Swapping side chains in a minibinder for a BlaI/MecI/CopY regulator

The target is a BlaI/MecI/CopY family transcriptional regulator from Holdemania.

Target sequence: MRVERENTLTFVKEIVMIILTNVEVRRMSGEKRLPDTELEVMTAIWKCEIPVKTSEIARHIERDWTMSTIQALLARLEEKGYVSVVKEGRLKTYVPLISEEEYRDQETVRFFERFHRKSVRSLFMTLVKNESLTEADLEELEAIIRKEEKRND

Starting binder: SEDERRQDIRLLLQLRAFLEDDKAGQRERIRSLRRRLEALKGSDDRAARRRLERRLQLSQALYRAADSAYGQVEARLEEDRREQ

Computed backbone of the complex, before any changes:
Amino acid sequence: MRVERENTLTFVKEIVMIILTNVEVRRMSGEKRLPDTELEVMTAIWKCEIPVKTSEIARHIERDWTMSTIQALLARLEEKGYVSVVKEGRLKTYVPLISEEEYRDQETVRFFERFHRKSVRSLFMTLVKNESLTEADLEELEAIIRKEEKRND
Amino acid sequence: SEDERRQDIRLLLQLRAFLEDDKAGQRERIRSLRRRLEALKGSDDRAARRRLERRLQLSQALYRAADSAYGQVEARLEEDRREQ
């Protein structure tokens, strides 16, 4: 039990760190939703090889927008920190600062999709039954799990 | 009991599958961040490069944590197999 208890505690703390870190990554990506017009421009950028020219972005936009409109939306996206401009002489190219996966992850709780909340509690109770955790360990873990549950409400 | 052992194994297998997916997702995010940083090499936007560099460091740490947890899950699955 001596080595098993330390390995069990390390294991549980690593799972908790993964949960907390996945929450942190989502918060870094979890800005307000873009307006539909700006999101359509970002979606076009994500389909292109980077750095991408405005003309190539326009080819992936199904709206009947002028180049002037697309450039105005790109300026708004740059101001919001979604793209950065890389100039090649007079030519502007764009690099997305947030990927499509990063943008969409703010709307998904991937840990709870695969490791159901009930399953997390069951794993916790199993470790308690096996006497692999102290009371202090239990209180720390419960606080972290409660914090995660509140964020999903 | 045997029911509890089966439930423990089932939970460990679910966690392993989650960690495999998480590792793959972090690996792809690292590749994406590196491509974006490469594309920014000619840029004067130093804040954007720093922001992506910080994100890259975070994703690398997340990958290492998930990989360490994956190894611990594998070790526990091996322990459970021997105790049959």

Every structure and every change in binding here is a computed prediction, and none has been checked by measurement.

Q: What happens when the starting binder takes serine in place of Gln7, tyrosine in place of Phe18 and alanine in place of Leu58?

A: Predicted binding is essentially unchanged, and the start remains the working design. Tyr18 finds target Ile19 and Val120, while the shorter Ala58 loses target Val25. Position 7 has no steady contact either way. Gain and loss may cancel.

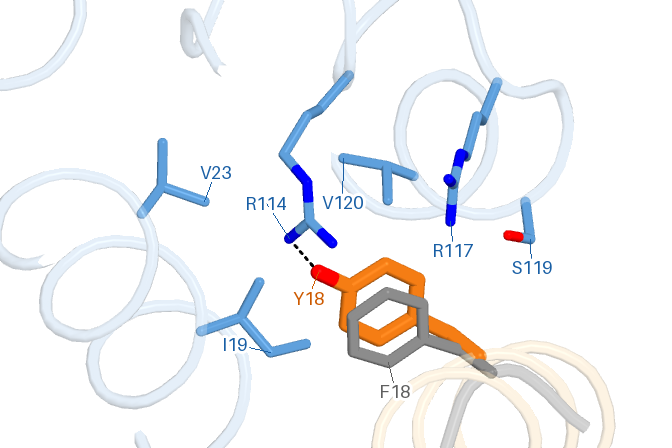
Tyrosine in place of Phe18 near target Ile19 and Val120, with the old binder overlaid on the new pose (old side chain gray, new orange, target residues blue). The close-ups each come from a single predicted structure, whose polar contacts are dashed; the text follows the consensus of the predictions, so the two can differ.

Q: What about lysine in place of binder Arg29, methionine in place of Ala66 and tyrosine in place of Ala69?

A: The binder is far less likely to bind, by the model, and cannot be placed reliably. Arg29 had formed salt bridges with target Glu102 and Asp105, and both alanines lay by target Ile18. Altered charge pairing or crowding could be responsible.

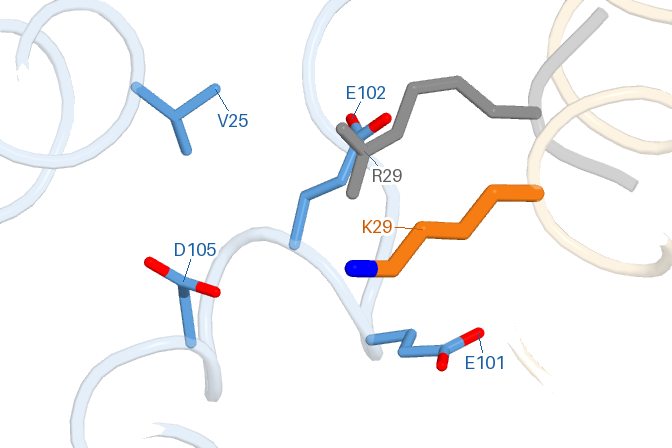
Lysine in place of Arg29, with target Val25, Glu101, Glu102 and Asp105.

Q: How does the binder fare with tyrosine in place of Glu4, proline in place of Ala69 and glutamine in place of Arg76?

A: Predicted affinity is lower. Tyr4 reaches target Lys129, but Pro69 leaves target Ile18, and Gln76 lacks the arginine's hydrogen bond to target Thr8 and its packing against Phe11. Proline may also disturb the binder's second helix.

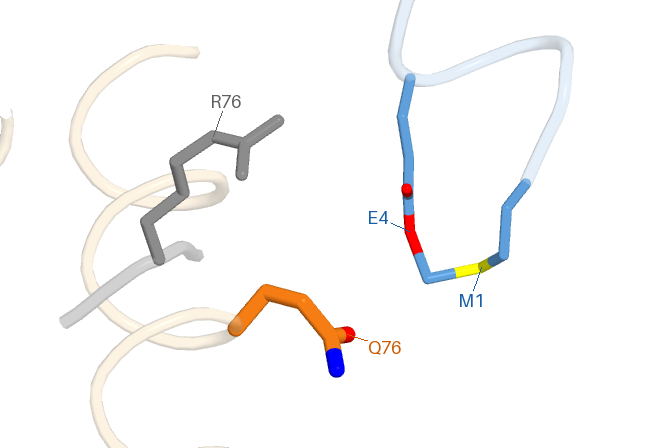
Glutamine in place of Arg76 near target Met1 and Glu4, with the old binder overlaid on the new pose.

Q: What follows from phenylalanine in place of binder Leu15, lysine in place of Arg36 and lysine in place of Glu83?

A: The set is predicted to be highly damaging, and the binder shifts. Phe15 touches more hydrophobic surface, and Lys83 removes a like charge near target Glu4. However, Lys36 keeps nothing of the arginine's hold on target Ile50, Val95, the Leu97 backbone and Glu102, which may outweigh both.

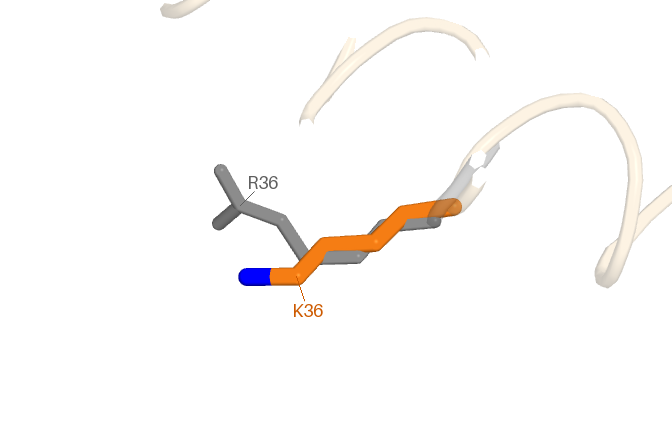
Lysine in place of Arg36, with the old binder overlaid on the new pose and no target residue near enough to draw.

Q: What is the effect of glutamate in place of binder Gln7, serine in place of Asp22 and threonine in place of Val73?

A: Predicted binding is improved, and this becomes the working design. The swapped residues explain little: Glu7 has no steady partner, Ser22 only grazes target Ile18, and Thr73 loosens contact with target Phe11. Elsewhere, binder Asp8 pairs with target Lys129, while binder Leu58 and Leu62 move from target Val25 to Thr21 and Ile18.

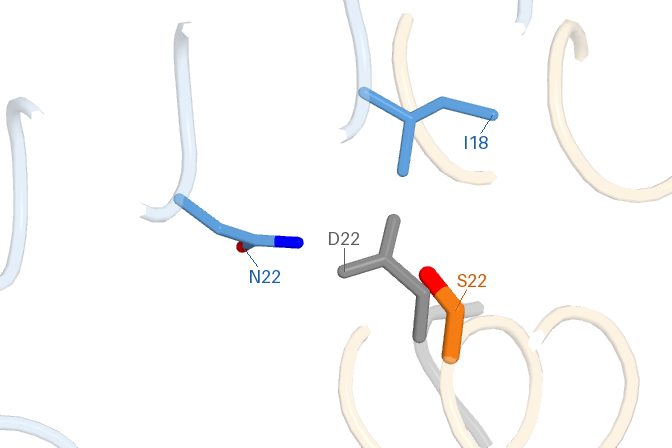
Serine in place of Asp22, with target Ile18 and Asn22.

Q: Suppose the binder takes lysine in place of Leu33, valine in place of Arg35 and threonine in place of Ala69?

A: Predicted affinity is much lower. Lys33 gains a salt bridge to target Glu102, Val35 rests against Ile50, and Thr69 trades Phe11 for Ile15. Yet binder Arg55 loses its own bridge to Glu102, and binder Leu52 leaves target Leu97. New contacts seem to come at the expense of established ones.

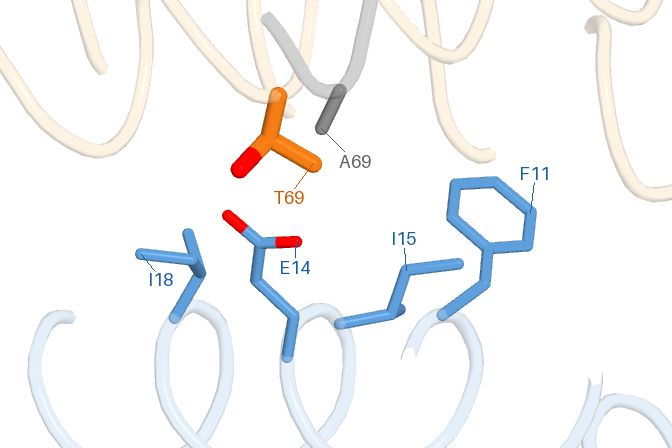
Threonine in place of Ala69, with target Phe11, Glu14, Ile15 and Ile18.

Q: What comes of asparagine in place of binder Asp21, lysine in place of Arg35 and lysine in place of Arg36?

A: These swaps are predicted to be strongly deleterious, leaving no dependable pose. Asp21 and Arg35 had only brushed the target, so suspicion falls on the well-connected Arg36. Lysine keeps its charge but lacks its flat, hydrogen-bonding guanidinium group.

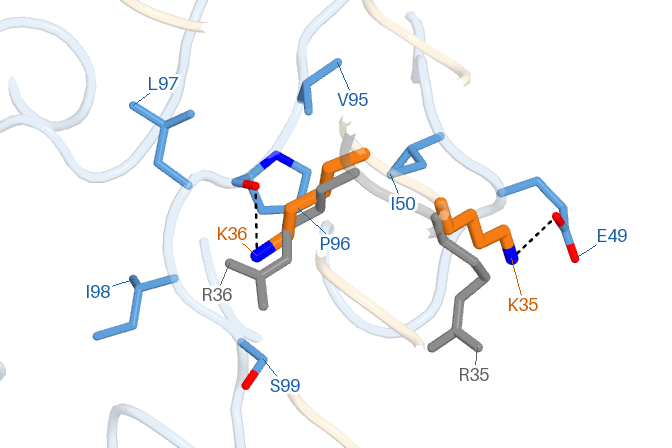
Lysines in place of Arg35 and Arg36, beside target Ile50 and Val95 to Ser99.

Q: And glutamate in place of binder Asp8, arginine in place of Leu15 and phenylalanine in place of Leu52?

A: Predicted binding is sharply reduced, and the model cannot settle on a complex. Asp8 had paired with target Lys129, and the leucines had lain against target Ile15 and Leu97. Charge at the first hydrophobic site or bulk at the second could be costly.

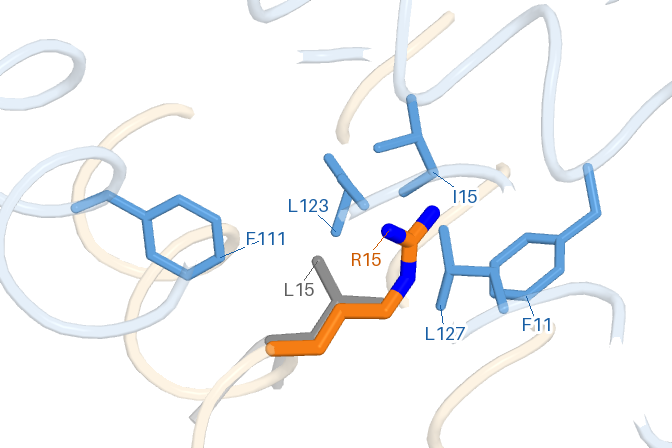
Arginine in place of Leu15, overlaid on the earlier pose near target Phe11, Ile15 and Leu123.

Q: What does the binder make of tryptophan in place of Leu11, histidine in place of Leu52 and isoleucine in place of Gln72?

A: It is much less likely to bind, by the model, with no trustworthy placement. The original residues touched target Thr126 and Leu127, Leu97, and Phe11, respectively. Polar histidine may suit Leu97 poorly, though no swap is isolated.

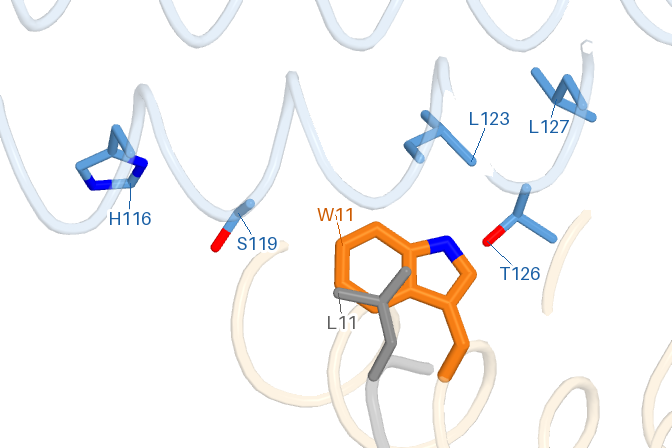
Tryptophan in place of Leu11, with target Leu123, Thr126 and Leu127.

Q: What results from tyrosine in place of binder Arg36, lysine in place of Arg55 and arginine in place of Ala65?

A: The combination is predicted to be advantageous and becomes the working design. Tyr36 lays its ring against target Ile50, Pro96 and Ser99, giving up the arginine's polar bonds. Lys55 takes over the hydrogen bond to the target's Leu97 backbone, keeps position 55 paired with Glu102 and adds Met28. Arg65 lies along target Met17 and Ile18. Positions 36 and 55 seem to divide the work.

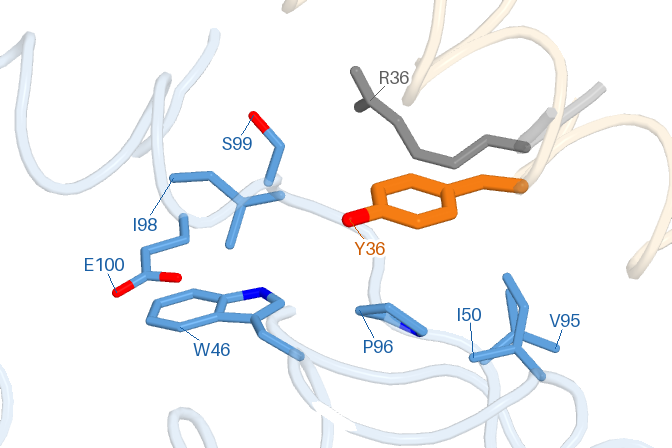
Tyrosine in place of Arg36, with target Trp46, Ile50, Pro96 and Ser99.

Q: How about valine in place of binder Asp8, phenylalanine in place of Glu28 and asparagine in place of Leu58?

A: Predicted binding is reduced, and the pose moves. Val8 still touches target Thr126, and Phe28 leaves Glu101 for the stretch from Pro96 to Ser99. Asn58 loses target Glu24, Val25 and Met28, while binder Arg29 loses contacts with Glu101 and Glu102. The new ring may draw the binder out of position.

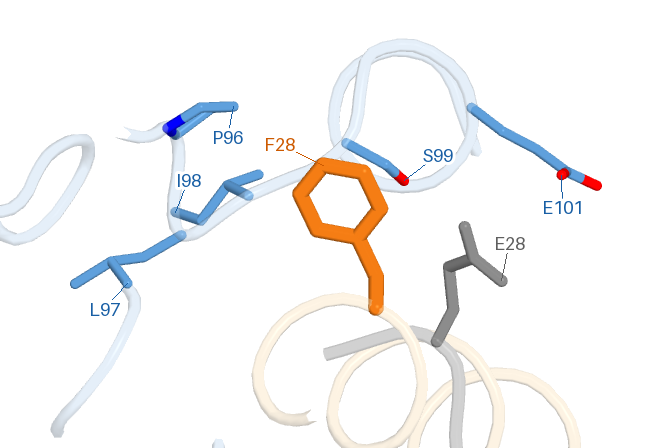
Phenylalanine in place of Glu28, with target Pro96 to Ser99 and Glu101.

Q: What happens with tyrosine in place of binder Phe18, tryptophan in place of Ala69 and tryptophan in place of Gln72?

A: The swaps are predicted to be neutral and are not kept. Tyr18 hydrogen-bonds to target Glu107 and lies against Phe111, both tryptophans meet target Phe11, and Trp69 bonds to Glu14. Binder Arg29 and Leu58 lose some contacts, perhaps offsetting these gains.

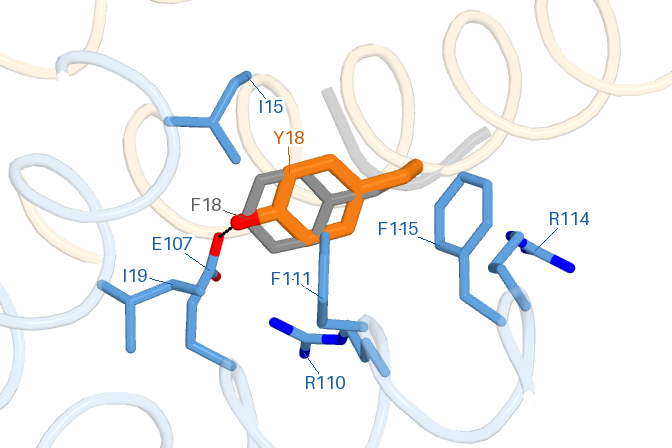
Tyrosine in place of Phe18, with target Glu107, Phe111, Arg114 and Phe115.

Q: What if the binder takes valine in place of Leu15, tyrosine in place of Arg29, tyrosine in place of Arg65 and tryptophan in place of Thr73?

A: Predicted affinity falls steeply. Trp73 gains packing against target Phe11, but the shorter Val15 loses it, and Tyr65 loses target Met17. Tyr29 hydrogen-bonds to target Glu102 but cannot replace the salt bridges to Glu101 and Asp105, plausibly a serious loss on this acidic patch.

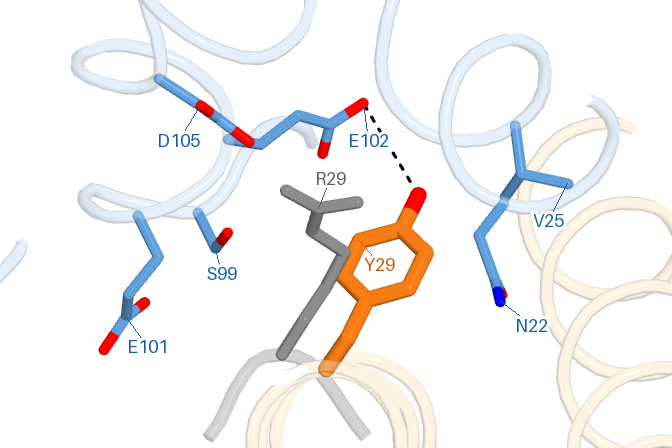
Tyrosine in place of Arg29, with target Glu101, Glu102 and Asp105.

Q: What about glutamate in place of binder Arg10, serine in place of Gly25, leucine in place of Arg51 and glutamate in place of Gln72?

A: This set is predicted to be beneficial and is carried forward as the working design. Ser25 offers a hydroxyl that bonds to target Glu101 and Glu107, where glycine hardly made contact. Leu51 exchanges a bond to the target's Gly81 backbone for hydrophobic packing against Met28. Glu72 stays on target Phe11, and position 10 remains without a steady partner. Binder Asp21 also pairs with target Arg110. No single swap can be credited.

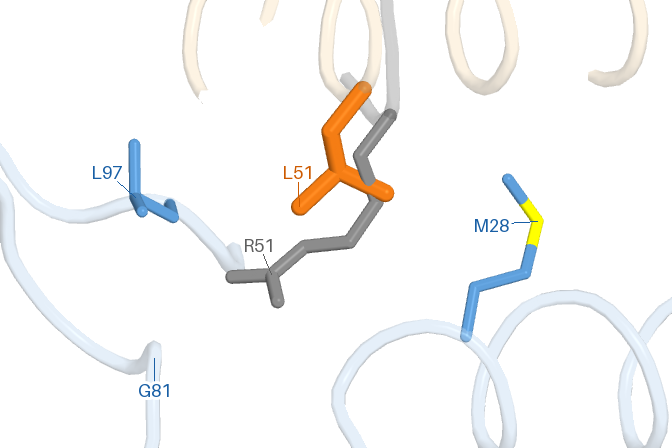
Leucine in place of Arg51, with target Met28, Gly81 and Leu97.

Q: What follows from leucine in place of binder Ala39, alanine in place of Leu40 and tyrosine in place of Arg54?

A: Predicted binding is greatly reduced. Leu39 adds target Pro51, Ala40 loses Val95, and Tyr54 stays against Met28. Farther away, binder Leu11, Leu12 and Leu15 lose contacts with target Thr8 and Phe11, suggesting that redistributed bulk unsettles the first helix.

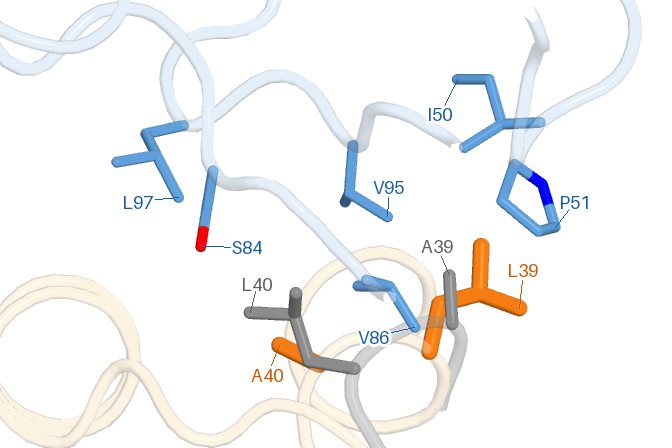
Leucine in place of Ala39 and alanine in place of Leu40, with target Ile50, Pro51, Val86 and Val95.

Q: How does the binder fare with arginine in place of Leu51, alanine in place of Leu52 and tyrosine in place of Arg54?

A: The trio is predicted to be severely damaging, and no credible pose emerges. Leu51 and Arg54 had flanked target Met28, while Leu52 covered Leu97. Earlier working designs carried Arg51, so the shortened position 52 or Tyr54 seems the likelier cause.

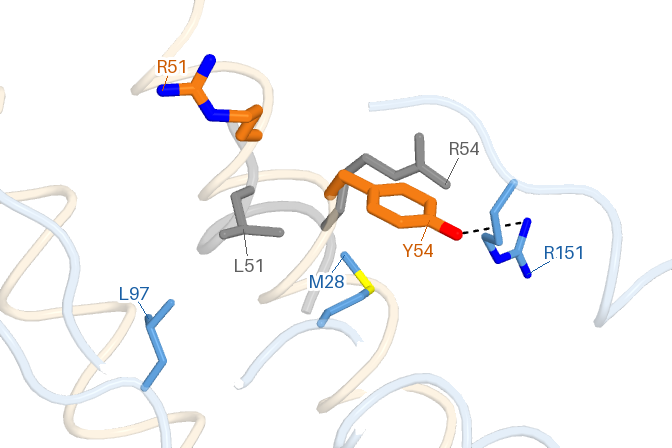
Tyrosine in place of Arg54 and arginine in place of Leu51, with target Met28, Leu97 and Arg151.

Q: What comes of phenylalanine in place of binder Ser22, lysine in place of Tyr36 and lysine in place of Leu62?

A: Predicted affinity is lower, and the binder repositions. Phe22 gives up a hydrogen bond to target Glu107 and meets Phe11 instead. Lys62 abandons target Ile18 and Thr21 to pair with Glu107. Lys36 keeps most of the tyrosine's packing, so the other swaps may matter more here.

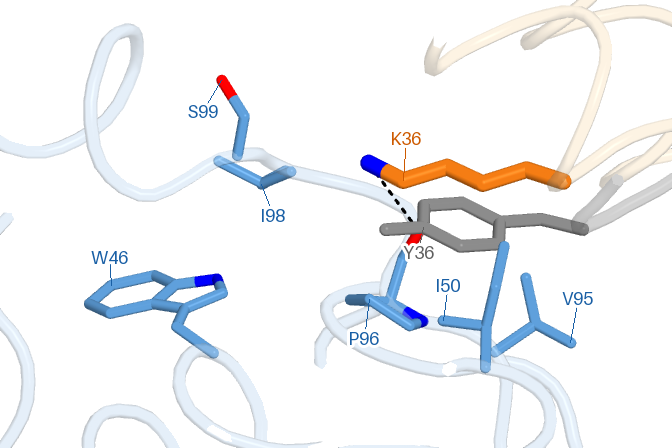
Lysine in place of Tyr36, with target Ile50, Val95, Pro96 and Ser99.

Q: Which design comes out best, and what does this target want?

A: The best is the working design that introduced Ser25 and Leu51, whose predicted binding is greatly improved over the start. It also carries Glu7, Glu10, Ser22, Tyr36, Lys55, Arg65, Glu72 and Thr73.

Final binder: SEDERREDIELLLQLRAFLEDSKASQRERIRSLRRYLEALKGSDDRAARRLLERKLQLSQALYRRADSAYGETEARLEEDRREQ

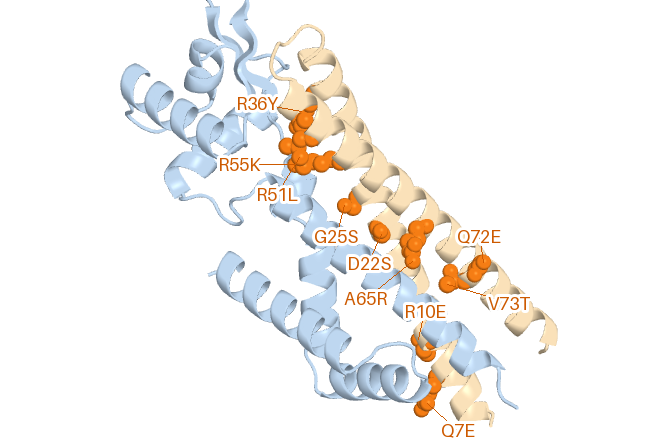
The final complex, with the target pale blue, the binder pale orange and side chains that differ from the start as orange spheres.

The predictions favor aliphatic side chains on the target's hydrophobic patches: binder Leu15 against Phe11 and Ile15, Leu62 against Ile18, Leu51 against Met28, and Leu52 against Leu97. Binder Tyr36, the small Ala39 and Leu40 cover the surface around target Ile50 and Val95.

For the target's acidic patch, they favor positive charges and small hydrogen-bond donors: binder Arg29 for Asp105, Lys55 for Glu102 and the Leu97 backbone, and Ser22 and Ser25 for Glu107 and Glu101.

They argue against replacing binder Leu15, Arg29 or Leu52, and against lysine at 36, tyrosine at 54 or proline at 69. Because swaps always came in groups, these are patterns rather than isolated effects. Extra contacts look unpromising when they displace the ones already holding the binder.